The target is the CS domain of human ubiquitin carboxyl-terminal hydrolase 19. Its binding site spans several strands, their neighboring loops and a short helix, where exposed hydrophobic side chains lie among arginines and glutamates.

Target sequence: LAFVKNDSYEKGPDSVVVHVYVKEICRDTSRVLFREQDFTLIFQTRDGNFLRLHPGCGPHTTFRWQVKLRNLIEPEQCTFCFTASRIDICLRKRQSQRWGGLE

The starting binder is an antibody Fv: VH: EVQLVESGGGLVQPGGSLRLSCAASGFTFSRYAMNWVRQAPGKGLEWVGEIKSKAKSYTTHYAESVKGRFTISRDDSKNSLYLQMNSLKTEDTAVYYCARALGVYFRRKGYMYGLDPWGQGTTVTVSS VL: DIVMTQTPLSLSVTPGQPASISCKSSQSLQIFPGVSLLNWVLQKPGQSPQRLIYEASIRASGVPDRFSGSGSGTDFTLKISRVEAEDVGVYYCMQTLKPPTFGQGTKLEIK

The two are predicted to dock like this:
Amino acid sequence: LAFVKNDSYEKGPDSVVVHVYVKEICRDTSRVLFREQDFTLIFQTRDGNFLRLHPGCGPHTTFRWQVKLRNLIEPEQCTFCFTASRIDICLRKRQSQRWGGLE
Amino acid sequence: EVQLVESGGGLVQPGGSLRLSCAASGFTFSRYAMNWVRQAPGKGLEWVGEIKSKAKSYTTHYAESVKGRFTISRDDSKNSLYLQMNSLKTEDTAVYYCARALGVYFRRKGYMYGLDPWGQGTTVTVSS
Amino acid sequence: DIVMTQTPLSLSVTPGQPASISCKSSQSLQIFPGVSLLNWVLQKPGQSPQRLIYEASIRASGVPDRFSGSGSGTDFTLKISRVEAEDVGVYYCMQTLKPPTFGQGTKLEIK
Repeated sequence: LAFVKNDSYEKGPDSVVVHVYVKEICRDTSRVLFREQDFTLIFQTRDGNFLRLHPGCGPHTTFRWQVKLRNLIEPEQCTFCFTASRIDICLRKRQSQRWGGLE
Repeated sequence: EVQLVESGGGLVQPGGSLRLSCAASGFTFSRYAMNWVRQAPGKGLEWVGEIKSKAKSYTTHYAESVKGRFTISRDDSKNSLYLQMNSLKTEDTAVYYCARALGVYFRRKGYMYGLDPWGQGTTVTVSS
Repeated sequence: DIVMTQTPLSLSVTPGQPASISCKSSQSLQIFPGVSLLNWVLQKPGQSPQRLIYEASIRASGVPDRFSGSGSGTDFTLKISRVEAEDVGVYYCMQTLKPPTFGQGTKLEIK
């Protein structure tokens, strides 16, 4: 599994936003998979700085980052978006409660 | 703890009927598709059928070997899964397991990625 | 139906030695690059089946890291780096892309 620079915050009572700082994401081959209490980011990137941190890896390497969540989510209501400099993930909480942390 | 406990197994004659139950606890039963899998003595695992959640309209699917003879149902208010077995044959002799389907979602589509947990099983013997 | 073929059907392994089990499917199990709906399930003697590996390579919670899964598409492998006595049992591969089907099982024994 890949290590990626990330942060997160709670957006109101119903959502958690996760930012993943990986540049040059290959949109055709990158996706976020949502489950009841985790998500997996699967991605390829052309970012040379990122690839240098992973010896033996290149632009066709598939990286995985899986996060076990503190609480349950609604997978069908979760979304993700790729931007030029990062990946934004929005998790819809199953119960409207403060998590106090992502994991 | 997430648990599944089967019951209702026993000895029955060919042509007879039997109803198995699976009691679920430790998770929100109504949100998950459920499966029956069986194992004949000394043999491998064979999928029997599934029933989807309420969100998928309780749709059922069956292995060809049991289609028309077996009916899967569920009662979400009782956290219970059922297998009605009719017109039983000697080849239906097996340990019957219930198992919870695990779902993964992307691109607005859900997939099953595994079965977890499995129950302890209940034994059905069909013989004269 | 997707046919799952396991080899070997039986293994006898000296404790501490590696083991490898192959599983081949009659159709690709890939739903997305890097995601194949292939499971490994272990049934220990006298017990019900338990999940070992999902999505070809992801260990279920509580599964020791000596277990690893690999492969994609139609060809998959389960490896145990150093077999221990508690690993005895029957290993099944299972696909979940379509209505589930299982391999024939591989019985692992200690010699």

Numbering is sequential along each chain, and binder residues are labeled heavy or light. All structures and binding outcomes here come from computation rather than measurement.

In the starting complex, CDR-H3 lies along the target strand running from R31 to F34, and heavy Y105 makes a backbone hydrogen bond with target F34. On one side, heavy R31 pairs with target E74. On the other, light F32 rests against target T29, S30 and R31, while light E55 pairs with target R35 and R64. Each mutant is compared with the incumbent, the best design so far.

For heavy R107->N, predicted binding to the target is about steady. The CDR-H3 arginine packs against target R31 despite their like charges, whereas asparagine touches target F80. Elsewhere, heavy R31 gains a salt bridge to target E36, and light V35 loses contact with target L33. Any relief from repulsion may be offset by lost packing. The starting design remains the incumbent.

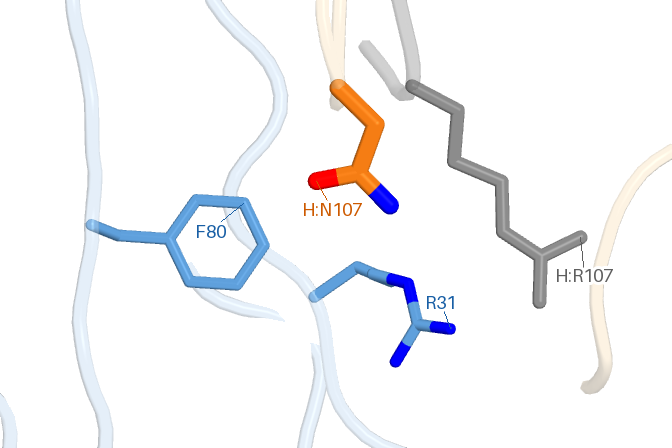
Heavy R107->N is shown with the old side chain in gray, the new one in orange, and target R31 and F80 in blue. Each close-up shows one of several predicted models, with close polar atoms joined by dashes; only those that persist from model to model count as bonds in the text.

Versus the incumbent, heavy L115->F is predicted to bind about equally well. Neither leucine nor phenylalanine keeps in contact with the target from this CDR-H3 position, so the larger ring appears to add nothing to the interface. Leucine stays.

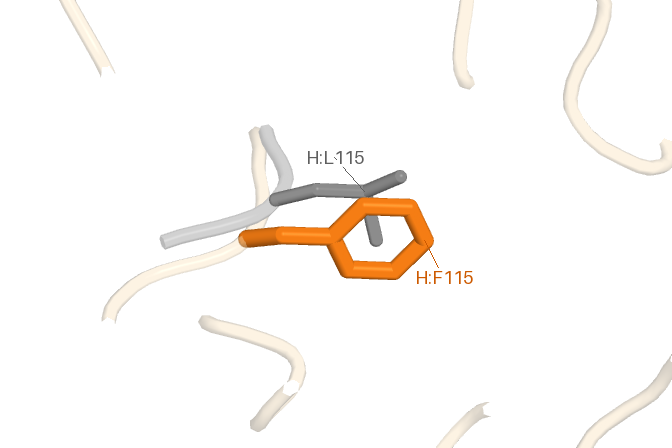
Heavy L115->F is shown with no target residue close enough to draw.

The modeled complex suggests that heavy V104->T together with light S57->Y loosens binding. In CDR-H3, valine packs against target L33 and R35. Threonine, similar in shape but polar, keeps the latter contact and hydrogen-bonds to the backbone of target F34, but gives up target L33. In CDR-L2, tyrosine reaches target R64, where serine had no lasting partner. Lost hydrophobic packing is a plausible cost, although this mutant cannot separate the substitutions. The pair is set aside.

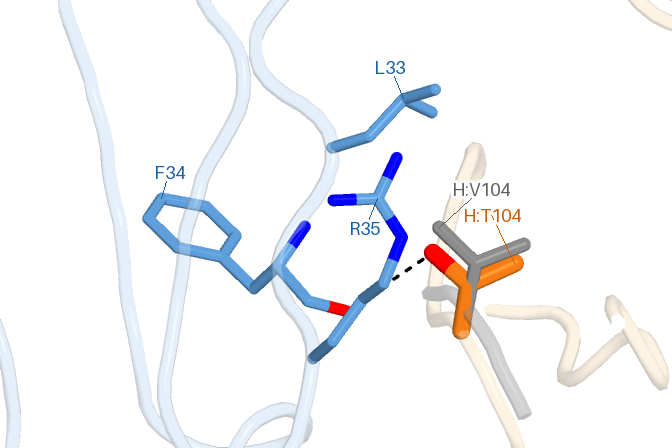
Heavy V104->T is shown with target L33, F34 and R35.

If heavy Y113->E is introduced, the predicted verdict is improved binding. The CDR-H3 tyrosine lies against target R35, and glutamate preserves that packing while adding a salt bridge. Heavy R31 also gains a salt bridge to target E36. The likely benefit is that an existing contact now complements the arginine's charge. This mutant becomes the incumbent.

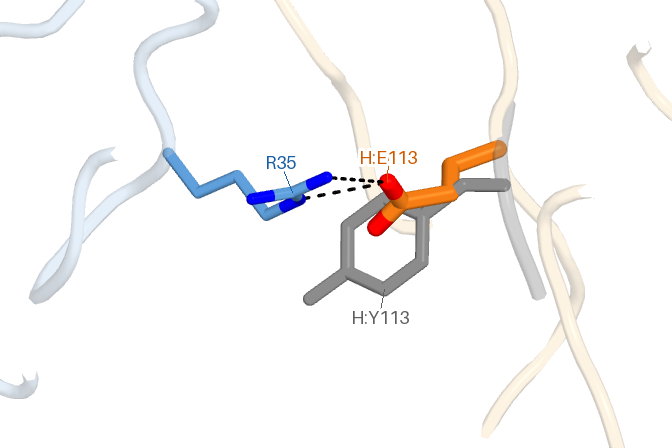
Heavy Y113->E is shown with target R35.

The takeaway for heavy R31->K combined with light E55->R is that predicted binding deteriorates. In CDR-H1, lysine retains the salt bridge to target E74 but loses the one to target E36, along with the packing against target R94. In CDR-L2, reversing the charge removes the salt bridges to target R35 and R64, and the new arginine touches target L33 while bringing a like charge near target R35. Either substitution could be responsible, and neither is kept.

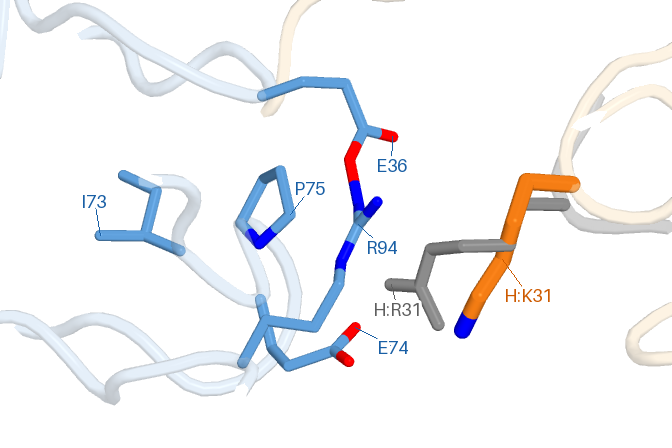
Heavy R31->K is shown with target E36, I73, E74, P75 and R94.

For light F32->E, predicted binding is much lower. The CDR-L1 phenylalanine covers target T29, S30 and R31. With glutamate, the binder cannot be placed reliably on the target, so its new contacts are unknown. A short, charged side chain is presumably a poor replacement for a broad aromatic surface. The incumbent stands.

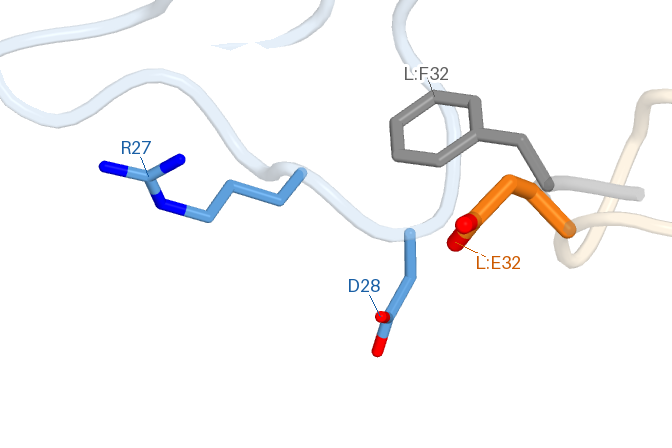
Light F32->E is shown near target R27 and D28, with the old binder laid onto the new pose.

Versus the incumbent, heavy R31->Q is expected to bind far worse. Arginine forms salt bridges with target E36 and E74 and packs against target R94. Glutamine still packs against target R94 and even hydrogen-bonds to it, but a neutral amide cannot form the salt bridges. Heavy F106 and E113 also lose their packing against target R31 and R35, respectively. Pairing with the glutamates seems to matter more than avoiding the nearby positive charge, and arginine is retained.

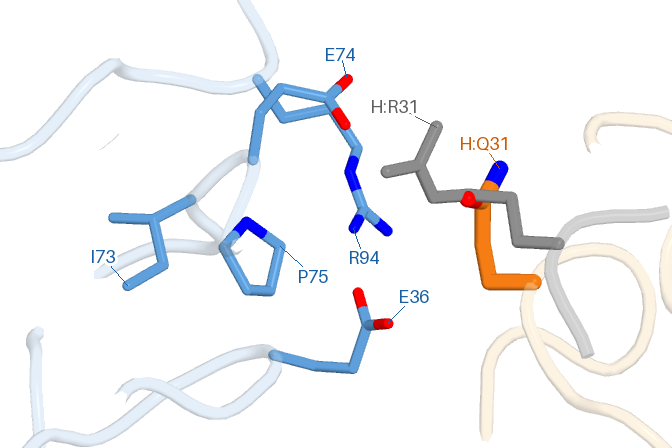
Heavy R31->Q is shown with target E36, I73, E74, P75 and R94.

The modeled complex suggests that heavy K56->D loosens binding slightly. In the incumbent, this CDR-H2 lysine forms a salt bridge with target E76, whereas aspartate finds no stable partner. Heavy R31 picks up a salt bridge to the same glutamate, which may soften the loss. The substitution is dropped.

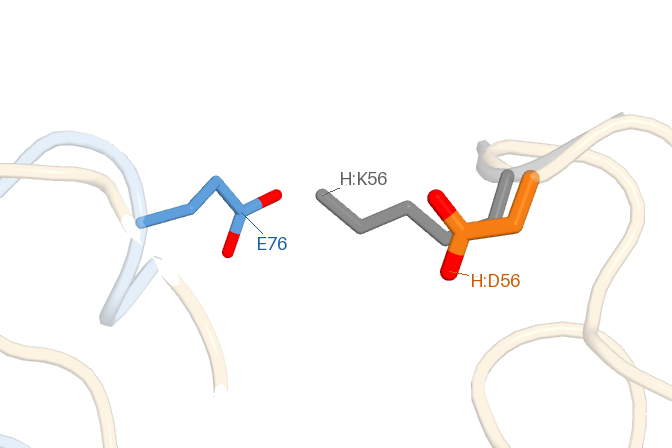
Heavy K56->D is shown with target E76.

If light F32->H is introduced, binding is expected to be impaired. Histidine keeps the packing against target T29, S30 and R31, reaches target I42, and hydrogen-bonds to the backbone of target T29. These contacts do not explain the decline. Taken with the glutamate mutant, it suggests a preference for a nonpolar ring, perhaps because polar groups must shed water to sit here. Phenylalanine stays.

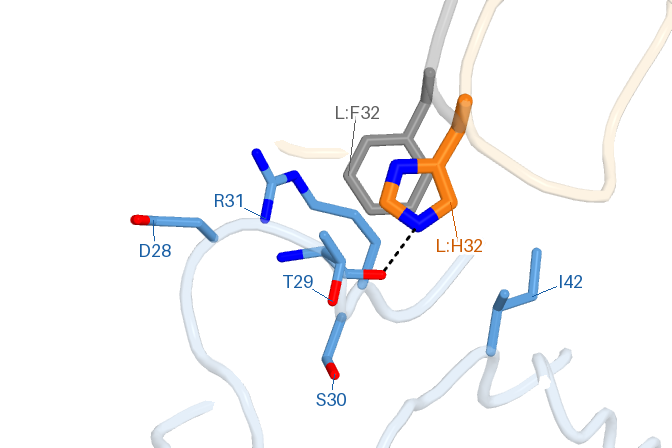
Light F32->H is shown with target D28, T29, S30, R31 and I42.

The takeaway for heavy F106->M with heavy G110->P is that predicted binding improves. Both lie in CDR-H3. Methionine packs against target R31 and L33 as phenylalanine did, and neither glycine nor proline has a persistent target contact. Nearby, heavy R107 gains contact with target F80. Flexible methionine may fit the surface better, or proline may restrain the loop in a useful shape, but the credit cannot be assigned to either. Both pass into the new incumbent.

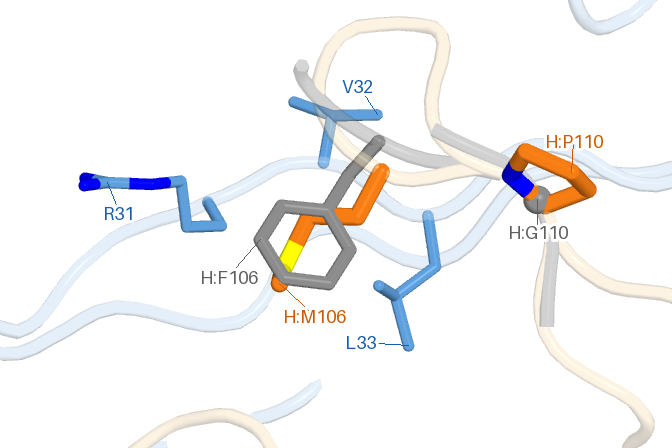
Heavy F106->M and heavy G110->P are shown with target R31, V32 and L33.

For heavy R108->Y, computed binding is lower. The CDR-H3 arginine only grazes target E76, Q77 and T79. Tyrosine settles against target T79, but heavy Y32 loses its packing against target E36, as does heavy E113 against target R35. The local gain may come at the expense of the fit elsewhere. The incumbent is unchanged.

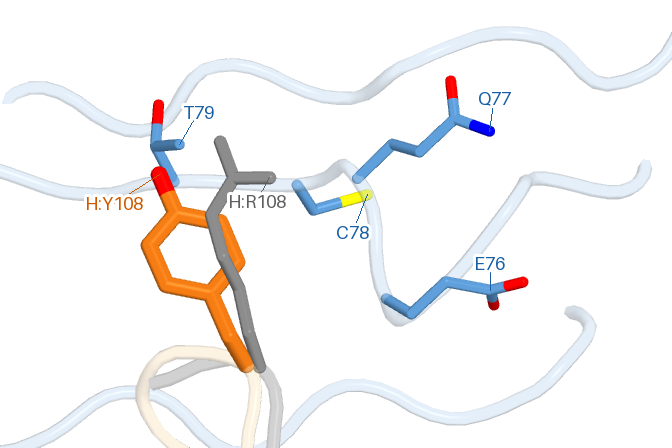
Heavy R108->Y is shown with target E76, Q77, C78 and T79.

Versus the incumbent, light E55->V is predicted to bind worse. Valine gives up the salt bridges to target R35 and R64 and merely brushes target L33. New hydrogen bonds form elsewhere, including one from light Y54 to target R35, but the light G34 backbone releases target R64 and heavy R31 releases target E36. In keeping with the earlier charge reversal, an acid seems best suited to this place between arginines. Glutamate is retained.

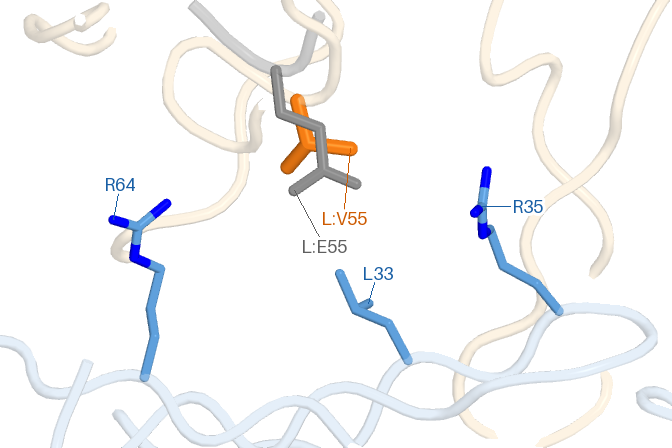
Light E55->V is shown with target L33, R35 and R64.

Modeling suggests that heavy R31->A loosens binding greatly. Alanine has neither the reach nor the charge to reproduce arginine's salt bridges with target E36 and E74. The mutant complex is too uncertain for its contacts to be read, but the result is consistent with an anchoring role for the arginine, which stays.

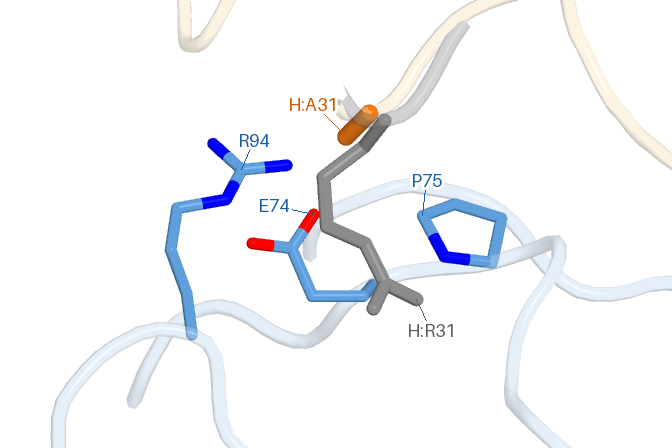
Heavy R31->A is shown near target E74, P75 and R94, with the old binder laid onto the new pose.

If light S57->Y is introduced alone, the predicted verdict is a slight improvement. Serine makes no lasting contact, whereas tyrosine both packs against target R64 and hydrogen-bonds to it. An aromatic ring bearing a hydroxyl suits arginine's flat, polar end. This points to heavy V104->T as the likely liability in the earlier pair, although the background has since changed. The mutant becomes the incumbent.

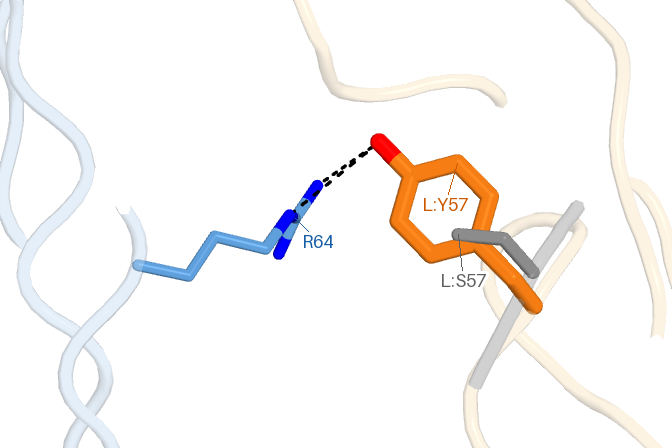
Light S57->Y is shown with target R64.

The takeaway for heavy R31->S is that modeled binding deteriorates. Serine hydrogen-bonds to target R94 but forfeits the salt bridges to target E36 and E74, and CDR-H3 loses some of its hold on target R31, R35 and E76. As with glutamine, a neutral hydrogen bond appears to be inadequate compensation. The contacts do not show why serine costs less than glutamine. The substitution is not kept.

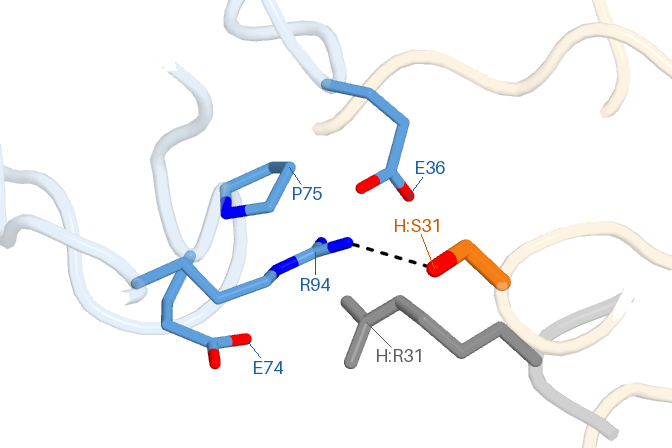
Heavy R31->S is shown with target E36, E74, P75 and R94.

For heavy Y105->R, predicted binding is far lower. At this CDR-H3 position, arginine preserves the backbone hydrogen bond with target F34 and the packing against target P75 and E76, and adds a salt bridge to the latter. The local contacts therefore leave the large drop unexplained. Elsewhere, light Y54 gains a hydrogen bond to target Q66, while those from heavy R108 to the target E76 backbone and from light Y57 to target R64 disappear. The rigid ring may help seat the binder in a way that a flexible chain cannot. Tyrosine stays.

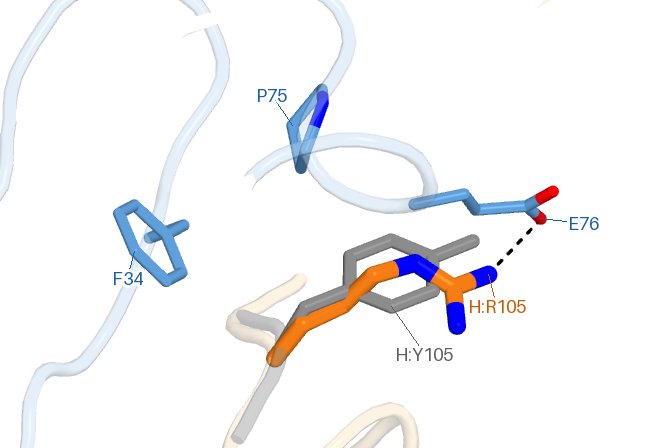
Heavy Y105->R is shown with target F34, P75 and E76.

Versus the incumbent, light P33->I is predicted to bind better. The CDR-L1 proline only skims target T29 and I42, whereas isoleucine packs against target T29. Light I58 also comes to rest against target R64, although the hydrogen bonds from heavy R108 to the target E76 backbone and from the light G34 backbone to target R64 are lost. A larger hydrophobic side chain on a less constrained backbone may let the loop fit more closely. This mutant becomes the incumbent.

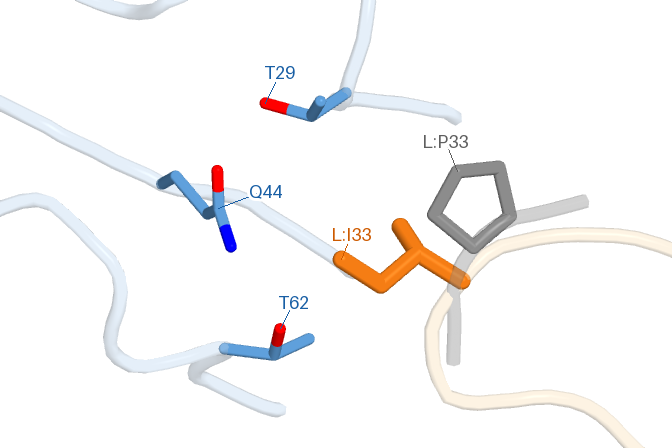
Light P33->I is shown with target T29, Q44 and T62.

The modeled complex suggests that heavy R31->E loosens binding greatly. The salt bridges to target E36 and E74 vanish, as does the packing against target R94. Although glutamate could in principle pair with that arginine, it instead sits near the like charge of target E74. The acidic residues appear to set the preference of this patch, and the incumbent stands.

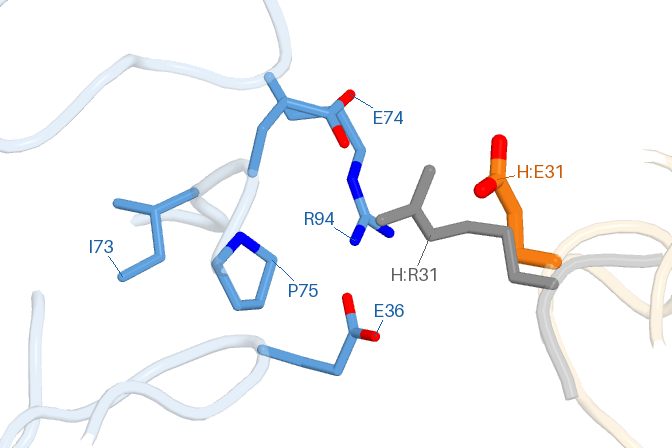
Heavy R31->E is shown with target E36, I73, E74, P75 and R94.

The best design overall carries heavy F106->M, G110->P and Y113->E with light P33->I and S57->Y. It is predicted to bind far better than the starting design, and its interface is modeled with confidence.

Final sequence: VH: EVQLVESGGGLVQPGGSLRLSCAASGFTFSRYAMNWVRQAPGKGLEWVGEIKSKAKSYTTHYAESVKGRFTISRDDSKNSLYLQMNSLKTEDTAVYYCARALGVYMRRKPYMEGLDPWGQGTTVTVSS VL: DIVMTQTPLSLSVTPGQPASISCKSSQSLQIFIGVSLLNWVLQKPGQSPQRLIYEAYIRASGVPDRFSGSGSGTDFTLKISRVEAEDVGVYYCMQTLKPPTFGQGTKLEIK

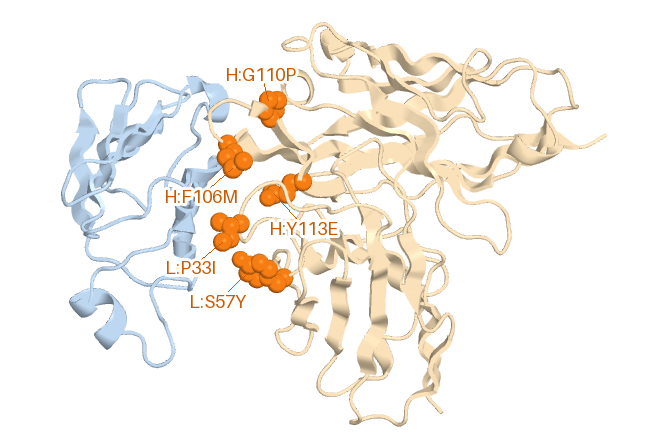
The final complex is shown with the target in pale blue, the binder in pale orange, and the side chains that differ from the start as orange spheres.

The predictions favor a binder that complements the target's separate charged patches. Arginine is preferred at heavy 31, facing target E36 and E74. Glutamates are preferred at heavy 113, facing target R35, and at light 55, between target R35 and R64. Tyrosine at light 57 adds a small benefit against target R64.

Around these charges, the predictions favor aromatic and hydrophobic packing: tyrosine at heavy 105 against target P75 and E76, phenylalanine at light 32 over target T29 to R31, and isoleucine beside it at light 33. Valine at heavy 104 is probably worth keeping against target L33, while methionine at heavy 106 and proline at heavy 110 are supported only as a pair.

The changes to avoid are removing or reversing the charge at heavy 31 or light 55, putting polar or charged side chains in place of light F32, and exchanging heavy Y105 for arginine. Tyrosine at heavy 108 and, more mildly, aspartate at heavy 56 are also disfavored. An added hydrogen bond or salt bridge is no assurance of better predicted binding on this target, especially when it displaces a side chain that already fits.